# Side-chain swaps in a minibinder against a plasmid stabilization system protein

The target was a plasmid stabilization system protein from the Terrabacteria group.

Target sequence: MTYKIKYLPLAVQDLNDIARYLSGFYPKTASRVLKELREKITKLGDTPKMCEVYRPDPAYRRMVVDQYLVFYRVNDEIKTVEVHRVLRGSWNLPQYLE

Starting minibinder: EETLEELKEEVEEAEDEDEVAKALRKLFLFLEEKEIKSIEEAEEAFDLLARLGIRAAELSDDDSITDLFLEIYEKIAEKMEEKREQ

Every structure and every effect on binding described here was predicted by computation, and none was measured.

Round 1. The starting design served as the template, the best design so far, and received Glu58Ser/Asp67Leu/Glu71Lys. Binder Glu58 had grazed target Pro9. Asp67 and Glu71 had both formed salt bridges with target Arg38, and Asp67 had also hydrogen-bonded to target Thr42. The combination was predicted to be neutral, and the template stayed. Ser58 still grazed Pro9, while Leu67 and Lys71 lay against Arg38 without pairing with its charge, which suggests that these salt bridges were replaceable.

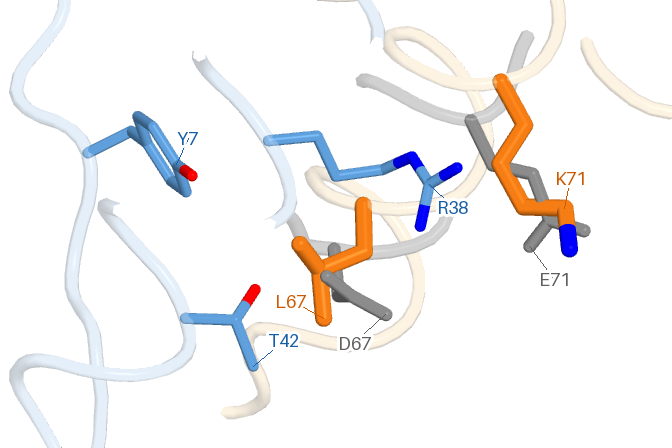
Asp67Leu/Glu71Lys near target Tyr7, Arg38 and Thr42, with old side chains in gray, new ones in orange and target residues in blue. Here and below, any dashes link polar atoms that lie close in one sampled model; the text counts only contacts that most of the models share.

Round 2. In Glu43Pro/Phe46His/Tyr73Phe, the binder's Glu43 had brushed target Arg20, and its Phe46 had covered target Ala19, Arg20 and Ser23. Tyr73 had rested on target Leu15, Asn16, Ala19 and Leu34, with a hydrogen bond to Asn16. The variant was predicted to bind worse and was dropped. No reliable bound structure emerged, so the cause was uncertain. A proline in a helix, a more polar ring at 46 and the missing tyrosine hydroxyl were all candidates.

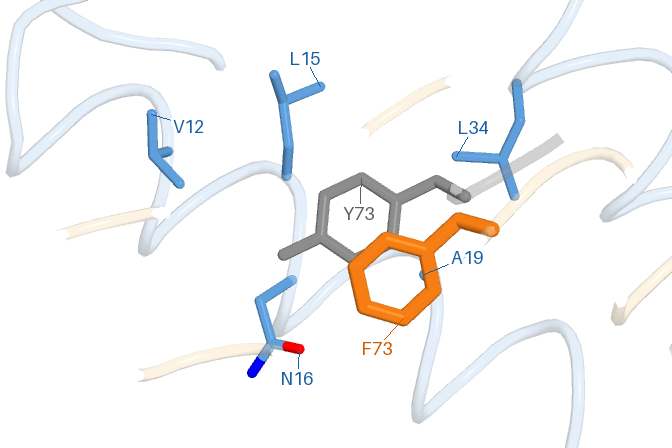
Tyr73Phe with target Val12, Leu15, Asn16, Ala19 and Leu34.

Round 3. The single swap Asp63Pro replaced a residue of the binder's fourth helix that had leaned on target Lys4. Predicted affinity was essentially unchanged, and the template was retained. Pro63 made only a glancing contact with target Ile5, so the aspartate had probably contributed little at this edge of the site.

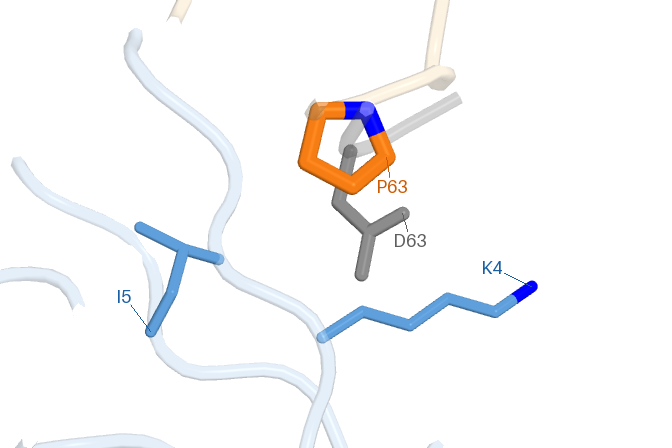
Asp63Pro beside target Lys4 and Ile5.

Round 4. Leu70Asn/Tyr73Phe/Glu74Asn altered the middle of the same helix. Leu70 had sat against target Tyr7, Leu15 and Arg38, Tyr73 against the patch around target Leu15 and Asn16, and Glu74 against target Lys35, with a salt bridge to Arg38. This design ranked lower and was set aside. Its position on the target was uncertain, but a polar amide at 70 would plausibly suit those largely nonpolar neighbours less well than leucine.

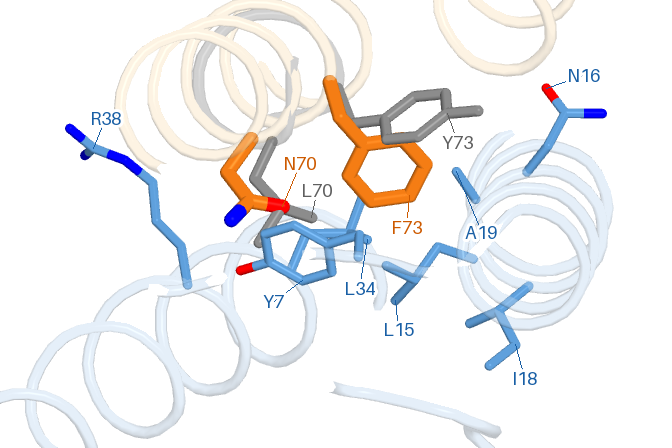
Leu70Asn/Tyr73Phe laid onto the template's pose, among target Tyr7, Leu15, Asn16, Leu34 and Arg38.

Round 5. Next came Phe46Ile/Glu74Arg/Glu85Ala. Phe46 had covered target Ala19, Arg20 and Ser23, while Glu74 and Glu85 had paired with target Arg38 and Lys28, respectively. Predicted affinity fell, and the swaps were discarded. The model offered no trustworthy arrangement of the complex. Arginine at 74 may have been repelled by target Lys35 and Arg38, although its effect could not be separated from the others.

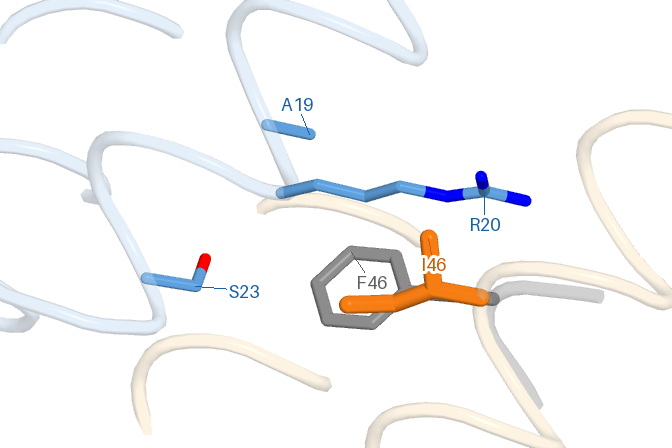
Phe46Ile facing target Ala19, Arg20 and Ser23.

Round 6. Ala50Leu/Glu74Ser/Glu81Arg changed the residues that had touched target Asn16, target Lys35 and Arg38, and target Pro27 and Lys28, in that order. By the score the variant was about equal to the template, which remained in place. Leu50 extended to target Val12 and Gln13, Arg81 kept the contacts of the glutamate, and Ser74 merely skimmed target Leu34 and Lys35. Either the salt bridge from 74 was dispensable or gains elsewhere offset its loss.

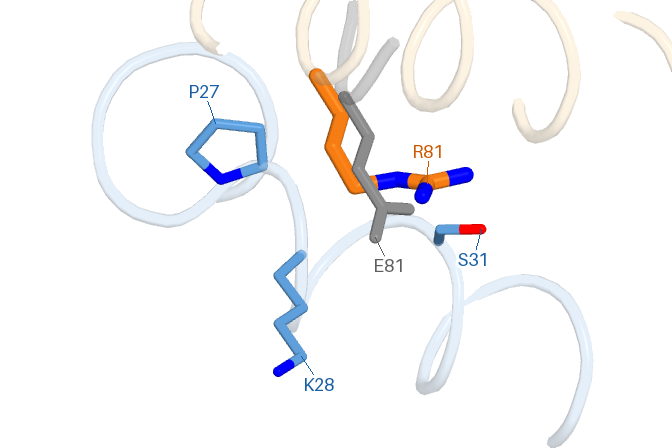
Glu81Arg with target Pro27, Lys28 and Ser31.

Round 7. The swaps were Ala57Ser/Asp61Phe/Glu74Asp. Ala57 had touched target Pro9 and made a backbone hydrogen bond to target Lys6. Asp61 had formed a salt bridge with that lysine, as had Glu74 with target Arg38. The set was predicted to be deleterious and was not kept. Without a dependable structure the reason stayed open, though phenylalanine could not have replaced the charge pairing with Lys6.

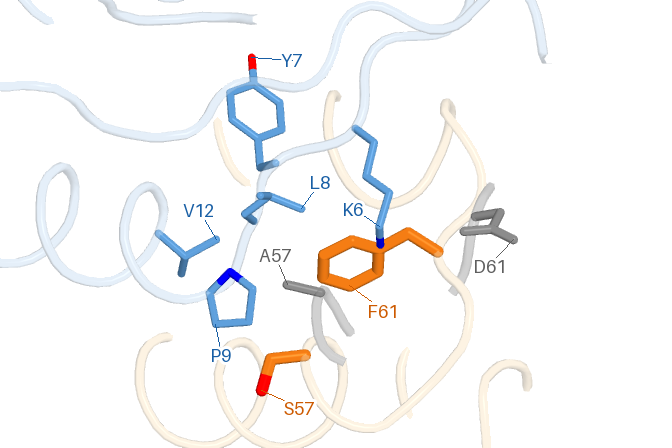
Ala57Ser/Asp61Phe laid onto the template's pose, near target Lys6, Tyr7, Pro9 and Val12.

Round 8. Phe69Asp/Leu70Gln/Glu74Lys replaced the side chains that had met target Val12, target Tyr7, Leu15 and Arg38, and target Lys35 and Arg38, respectively. The design was predicted to bind far worse and was rejected. It could not be placed on the target with confidence. Polar groups on a hydrophobic face are costly to bury, and a lysine beside basic target residues probably added to that cost.

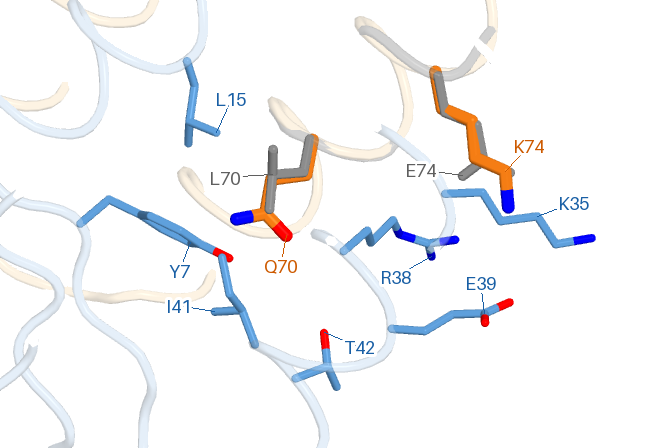
Leu70Gln/Glu74Lys laid onto the template's pose, with target Tyr7, Leu15, Lys35 and Arg38.

Round 9. Glu71Gln/Glu74Ile/Glu81Lys removed three binder glutamates. Glu71 and Glu74 had paired with target Arg38, Glu74 had also touched target Lys35, and Glu81 had lain on target Pro27 and Lys28. Predicted affinity rose, and this variant became the template. Ile74 fitted against target Leu34, Lys35 and Arg38, while Gln71 and Lys81 stayed on their former partners. Binder Glu78 gained a salt bridge to Lys35 and binder Asp61 a backbone hydrogen bond to target Lys4, whereas Glu85 lost its pairing with Lys28. Lysine and arginine have long nonpolar stems that could suit an isoleucine, but no swap was tested alone.

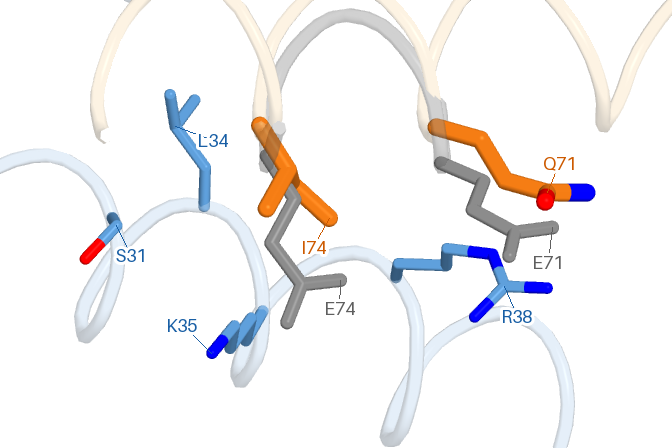
Glu71Gln/Glu74Ile with target Ser31, Leu34, Lys35 and Arg38.

Round 10. Gln71Ala shortened a side chain that had rested on target Arg38. The swap was predicted to be neutral, so glutamine stayed. Ala71 scarcely reached the arginine, and binder Thr66 and Leu70 lost contact with target Tyr7. Position 71 appeared to carry little of the interface.

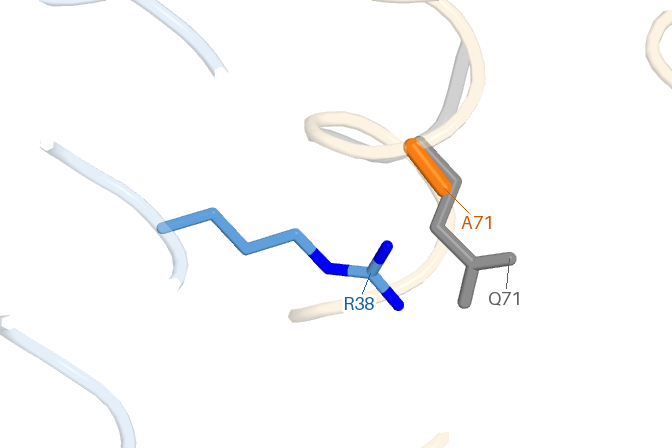
Gln71Ala beside target Arg38.

Round 11. Glu43Val/Phe46Val/Lys81Arg followed. In this template Glu43 had a salt bridge to target Arg20, Phe46 covered target Ala19, Arg20 and Ser23 with a backbone hydrogen bond to Asn16, and Lys81 touched target Pro27 and Lys28. The variant was far inferior by the score and was abandoned. Val43 made no lasting contact, Val46 reached only Arg20, and binder Asp47 lost its own salt bridge to that arginine. Arg81 kept the lysine's partners, so the likelier cause lay around Arg20. Valine is also a poor helix former.

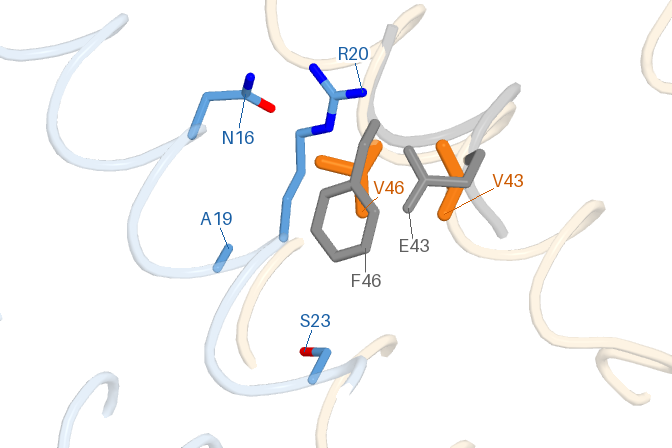
Glu43Val/Phe46Val near target Asn16, Ala19, Arg20 and Ser23.

Round 12. Before Ile54Ala/Asp61Gln/Ile74Ala, Ile54 had lightly touched target Pro9, Val12 and Gln13. Asp61 had engaged target Lys4 and Lys6, and Ile74 had lain across target Leu34, Lys35 and Arg38. Predicted affinity fell sharply, and the template was unchanged. No convincing complex was obtained. Removing nonpolar bulk at separate sites, along with the charge facing Lys6, may have been too much at once.

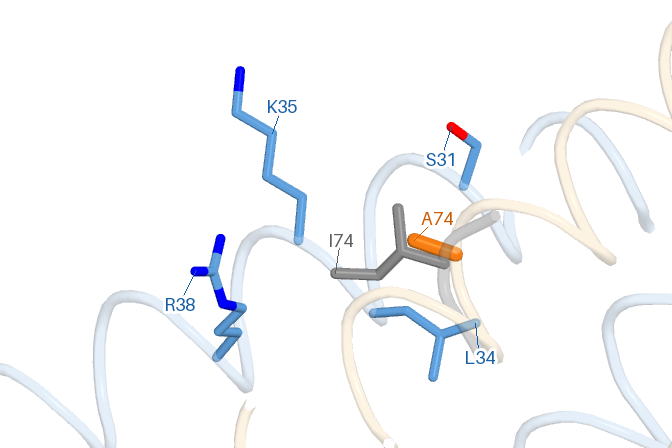
Ile74Ala with target Ser31, Leu34, Lys35 and Arg38.

Round 13. Tyr73Leu was made alone. The tyrosine had lain on target Leu15, Asn16 and Ala19 and hydrogen-bonded to Asn16. The new design was predicted to bind far better and took over as the template. Leu73 touched the same residues without the hydrogen bond, so the list of contacts did not explain the gain. A smaller aliphatic side chain may simply have fitted this patch more comfortably than an aromatic ring.

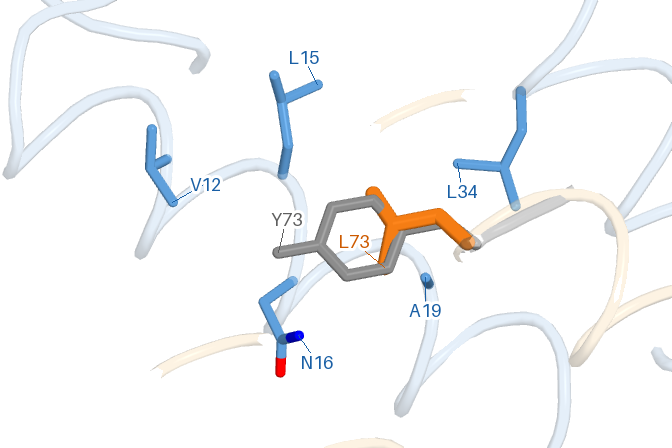
Tyr73Leu among target Val12, Leu15, Asn16, Ala19 and Leu34.

Round 14. Leu49Phe/Thr66Leu/Lys81Arg changed a residue that had grazed target Asn16, another that had rested on target Tyr7, and a third that had met target Pro27 and Lys28. The variant ranked level with the template and was not adopted. Phe49 lay against target Val12 and Asn16, Leu66 shifted to target Lys6, and Arg81 behaved like lysine. Binder Phe69 gained contact with Tyr7, but Ala50 left Asn16 and hydrogen bonds from Phe46 and Asp63 disappeared. Gains and losses may have cancelled.

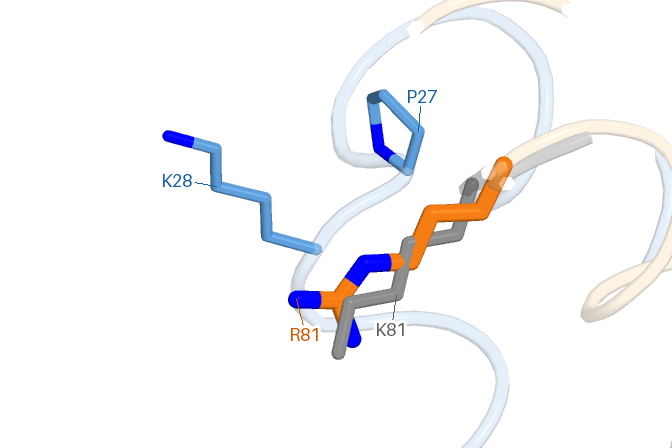
Lys81Arg beside target Pro27 and Lys28.

Round 15. In Ile54Thr/Met80Ser/Arg84Lys, Ile54 had been packed against target Val12 and Met80 against target Ser23. Arg84 had touched target Pro27 and hydrogen-bonded to the backbone of target Gly24. The design was predicted to bind worse and went no further. All three replacements made only faint contacts, and the hydrogen bond was gone. The shorter side chains probably left the target's surface less well covered.

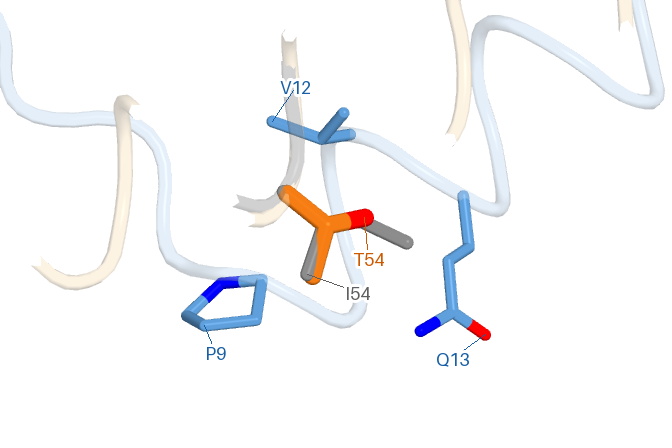
Ile54Thr facing target Pro9, Val12 and Gln13.

Round 16. Phe46Leu/Leu49Phe/Leu59Val fell within the binder's third helix. Phe46 had spanned target Asn16, Ala19, Arg20 and Ser23, Leu49 had brushed Asn16, and Leu59 had made no consistent target contact. The variant was superior by the score and became the template. Leu46 touched only Arg20, Phe49 met target Val12 and Asn16, and Val59 stayed out of the interface. Binder Phe69 reached target Tyr7, Leu70 reached target Leu37, and Arg84 bonded to the backbone of target Ser23. Binder residues 60, 61 and 63 lost their hydrogen bonds to the target's first strand. Better central packing may have outweighed these losses, but Phe49 had brought no net gain in round 14, so credit belonged to the combination.

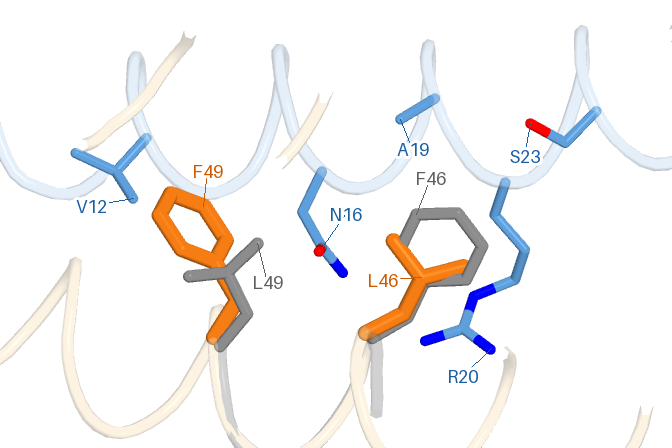
Phe46Leu/Leu49Phe with target Val12, Asn16, Ala19, Arg20 and Ser23.

Round 17. Glu58Arg reversed the charge of a residue that had only skimmed target Pro9. Predicted affinity held steady, and glutamate was retained. Arg58 touched the proline just as lightly. Together with the serine of round 1, this suggested a tolerant position at the rim.

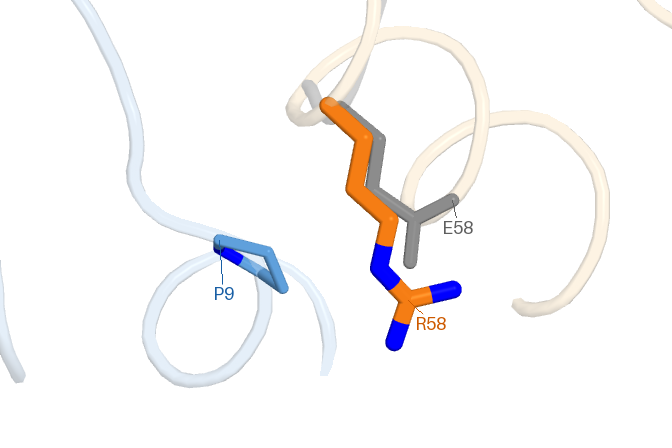
Glu58Arg beside target Pro9.

Round 18. Thr66Leu/Phe69Ala/Arg84Lys was tried next. Thr66 had touched target Tyr7 and hydrogen-bonded to the backbone of target Ile5, and Phe69 had covered target Tyr7 and Val12. Arg84 had bonded to the backbone of target Ser23 and touched target Pro27. The design ranked lower and was not carried forward. Leu66 kept only the Tyr7 contact, Ala69 no longer held the target, and binder Leu70 moved from target Leu15 and Leu37 to Tyr7. Lys84 still bonded to the target's backbone, and Leu66 had been tolerated in round 14, which made the missing ring at 69 the likeliest cause.

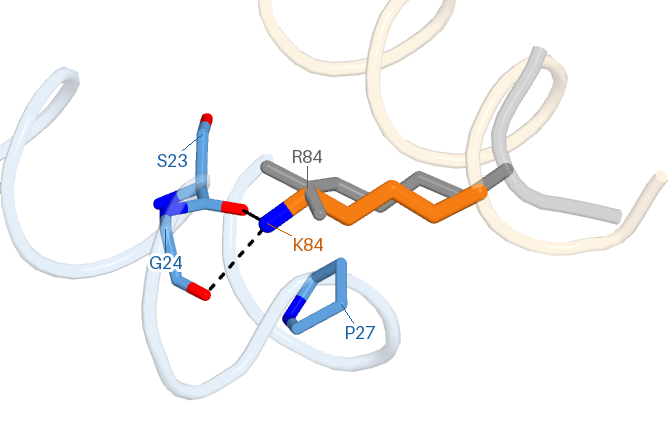
Arg84Lys with target Ser23, Gly24 and Pro27.

Round 19. Ala50Leu/Leu73Phe/Ile74Leu replaced the residues lying on target Asn16, on target Leu15, Asn16 and Ala19, and on target Leu34, Lys35 and Arg38, respectively. The set was predicted to be strongly deleterious, and the template stood. The binding mode was unresolved. A ring at 73 may have undone the fit gained in round 13, perhaps with further crowding from Leu50 near Asn16, although the change of shape at 74 could also have mattered.

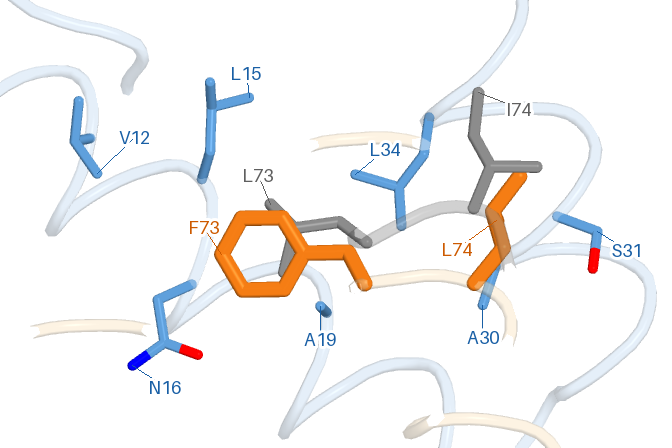
Leu73Phe/Ile74Leu among target Leu15, Asn16, Ala19, Ser31 and Leu34.

The best design was that of round 16, carrying Phe46Leu/Leu49Phe/Leu59Val/Glu71Gln/Tyr73Leu/Glu74Ile/Glu81Lys. It was predicted to bind far better than the starting design, and its interface was modelled with confidence.

Final minibinder: EETLEELKEEVEEAEDEDEVAKALRKLFLFLEEKEIKSIEEAEEALDLFARLGIRAAEVSDDDSITDLFLQILIKIAEKMKEKREQ

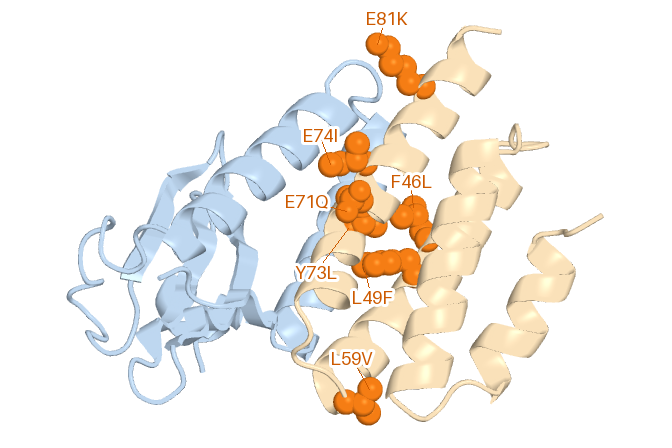
The final complex, with the target in pale blue, the binder in pale orange and the side chains that differ from the start as orange spheres.

The predictions favored a nonpolar centre on the binder's fourth helix. Phe69 covered target Tyr7 and Val12, Leu70 met target Leu15, Leu37 and Arg38, and Ile74 lay on target Leu34, Lys35 and Arg38. Leucine at 73, against target Leu15, Asn16 and Ala19, was the only improvement traced to a single swap. On the third helix, the favored design placed Leu46 on target Arg20, and Phe49 and Ile54 on target Val12.

Around this centre, it kept binder Asp47, Asp67 and Glu78 paired with target Arg20, Arg38 and Lys35, and Thr66 and Arg84 bonded to the target's backbone. Binder positions 58, 63 and 71 tolerated change, and 81 accepted lysine or arginine. The predictions disfavored designs with an aromatic ring at 73, polar residues at 69 or 70, a positive charge at 74, histidine or a β-branched residue at 46, or smaller side chains at 54 and 69. Apart from the preference for leucine over tyrosine at 73, these cautions came from combined swaps and remain inferences.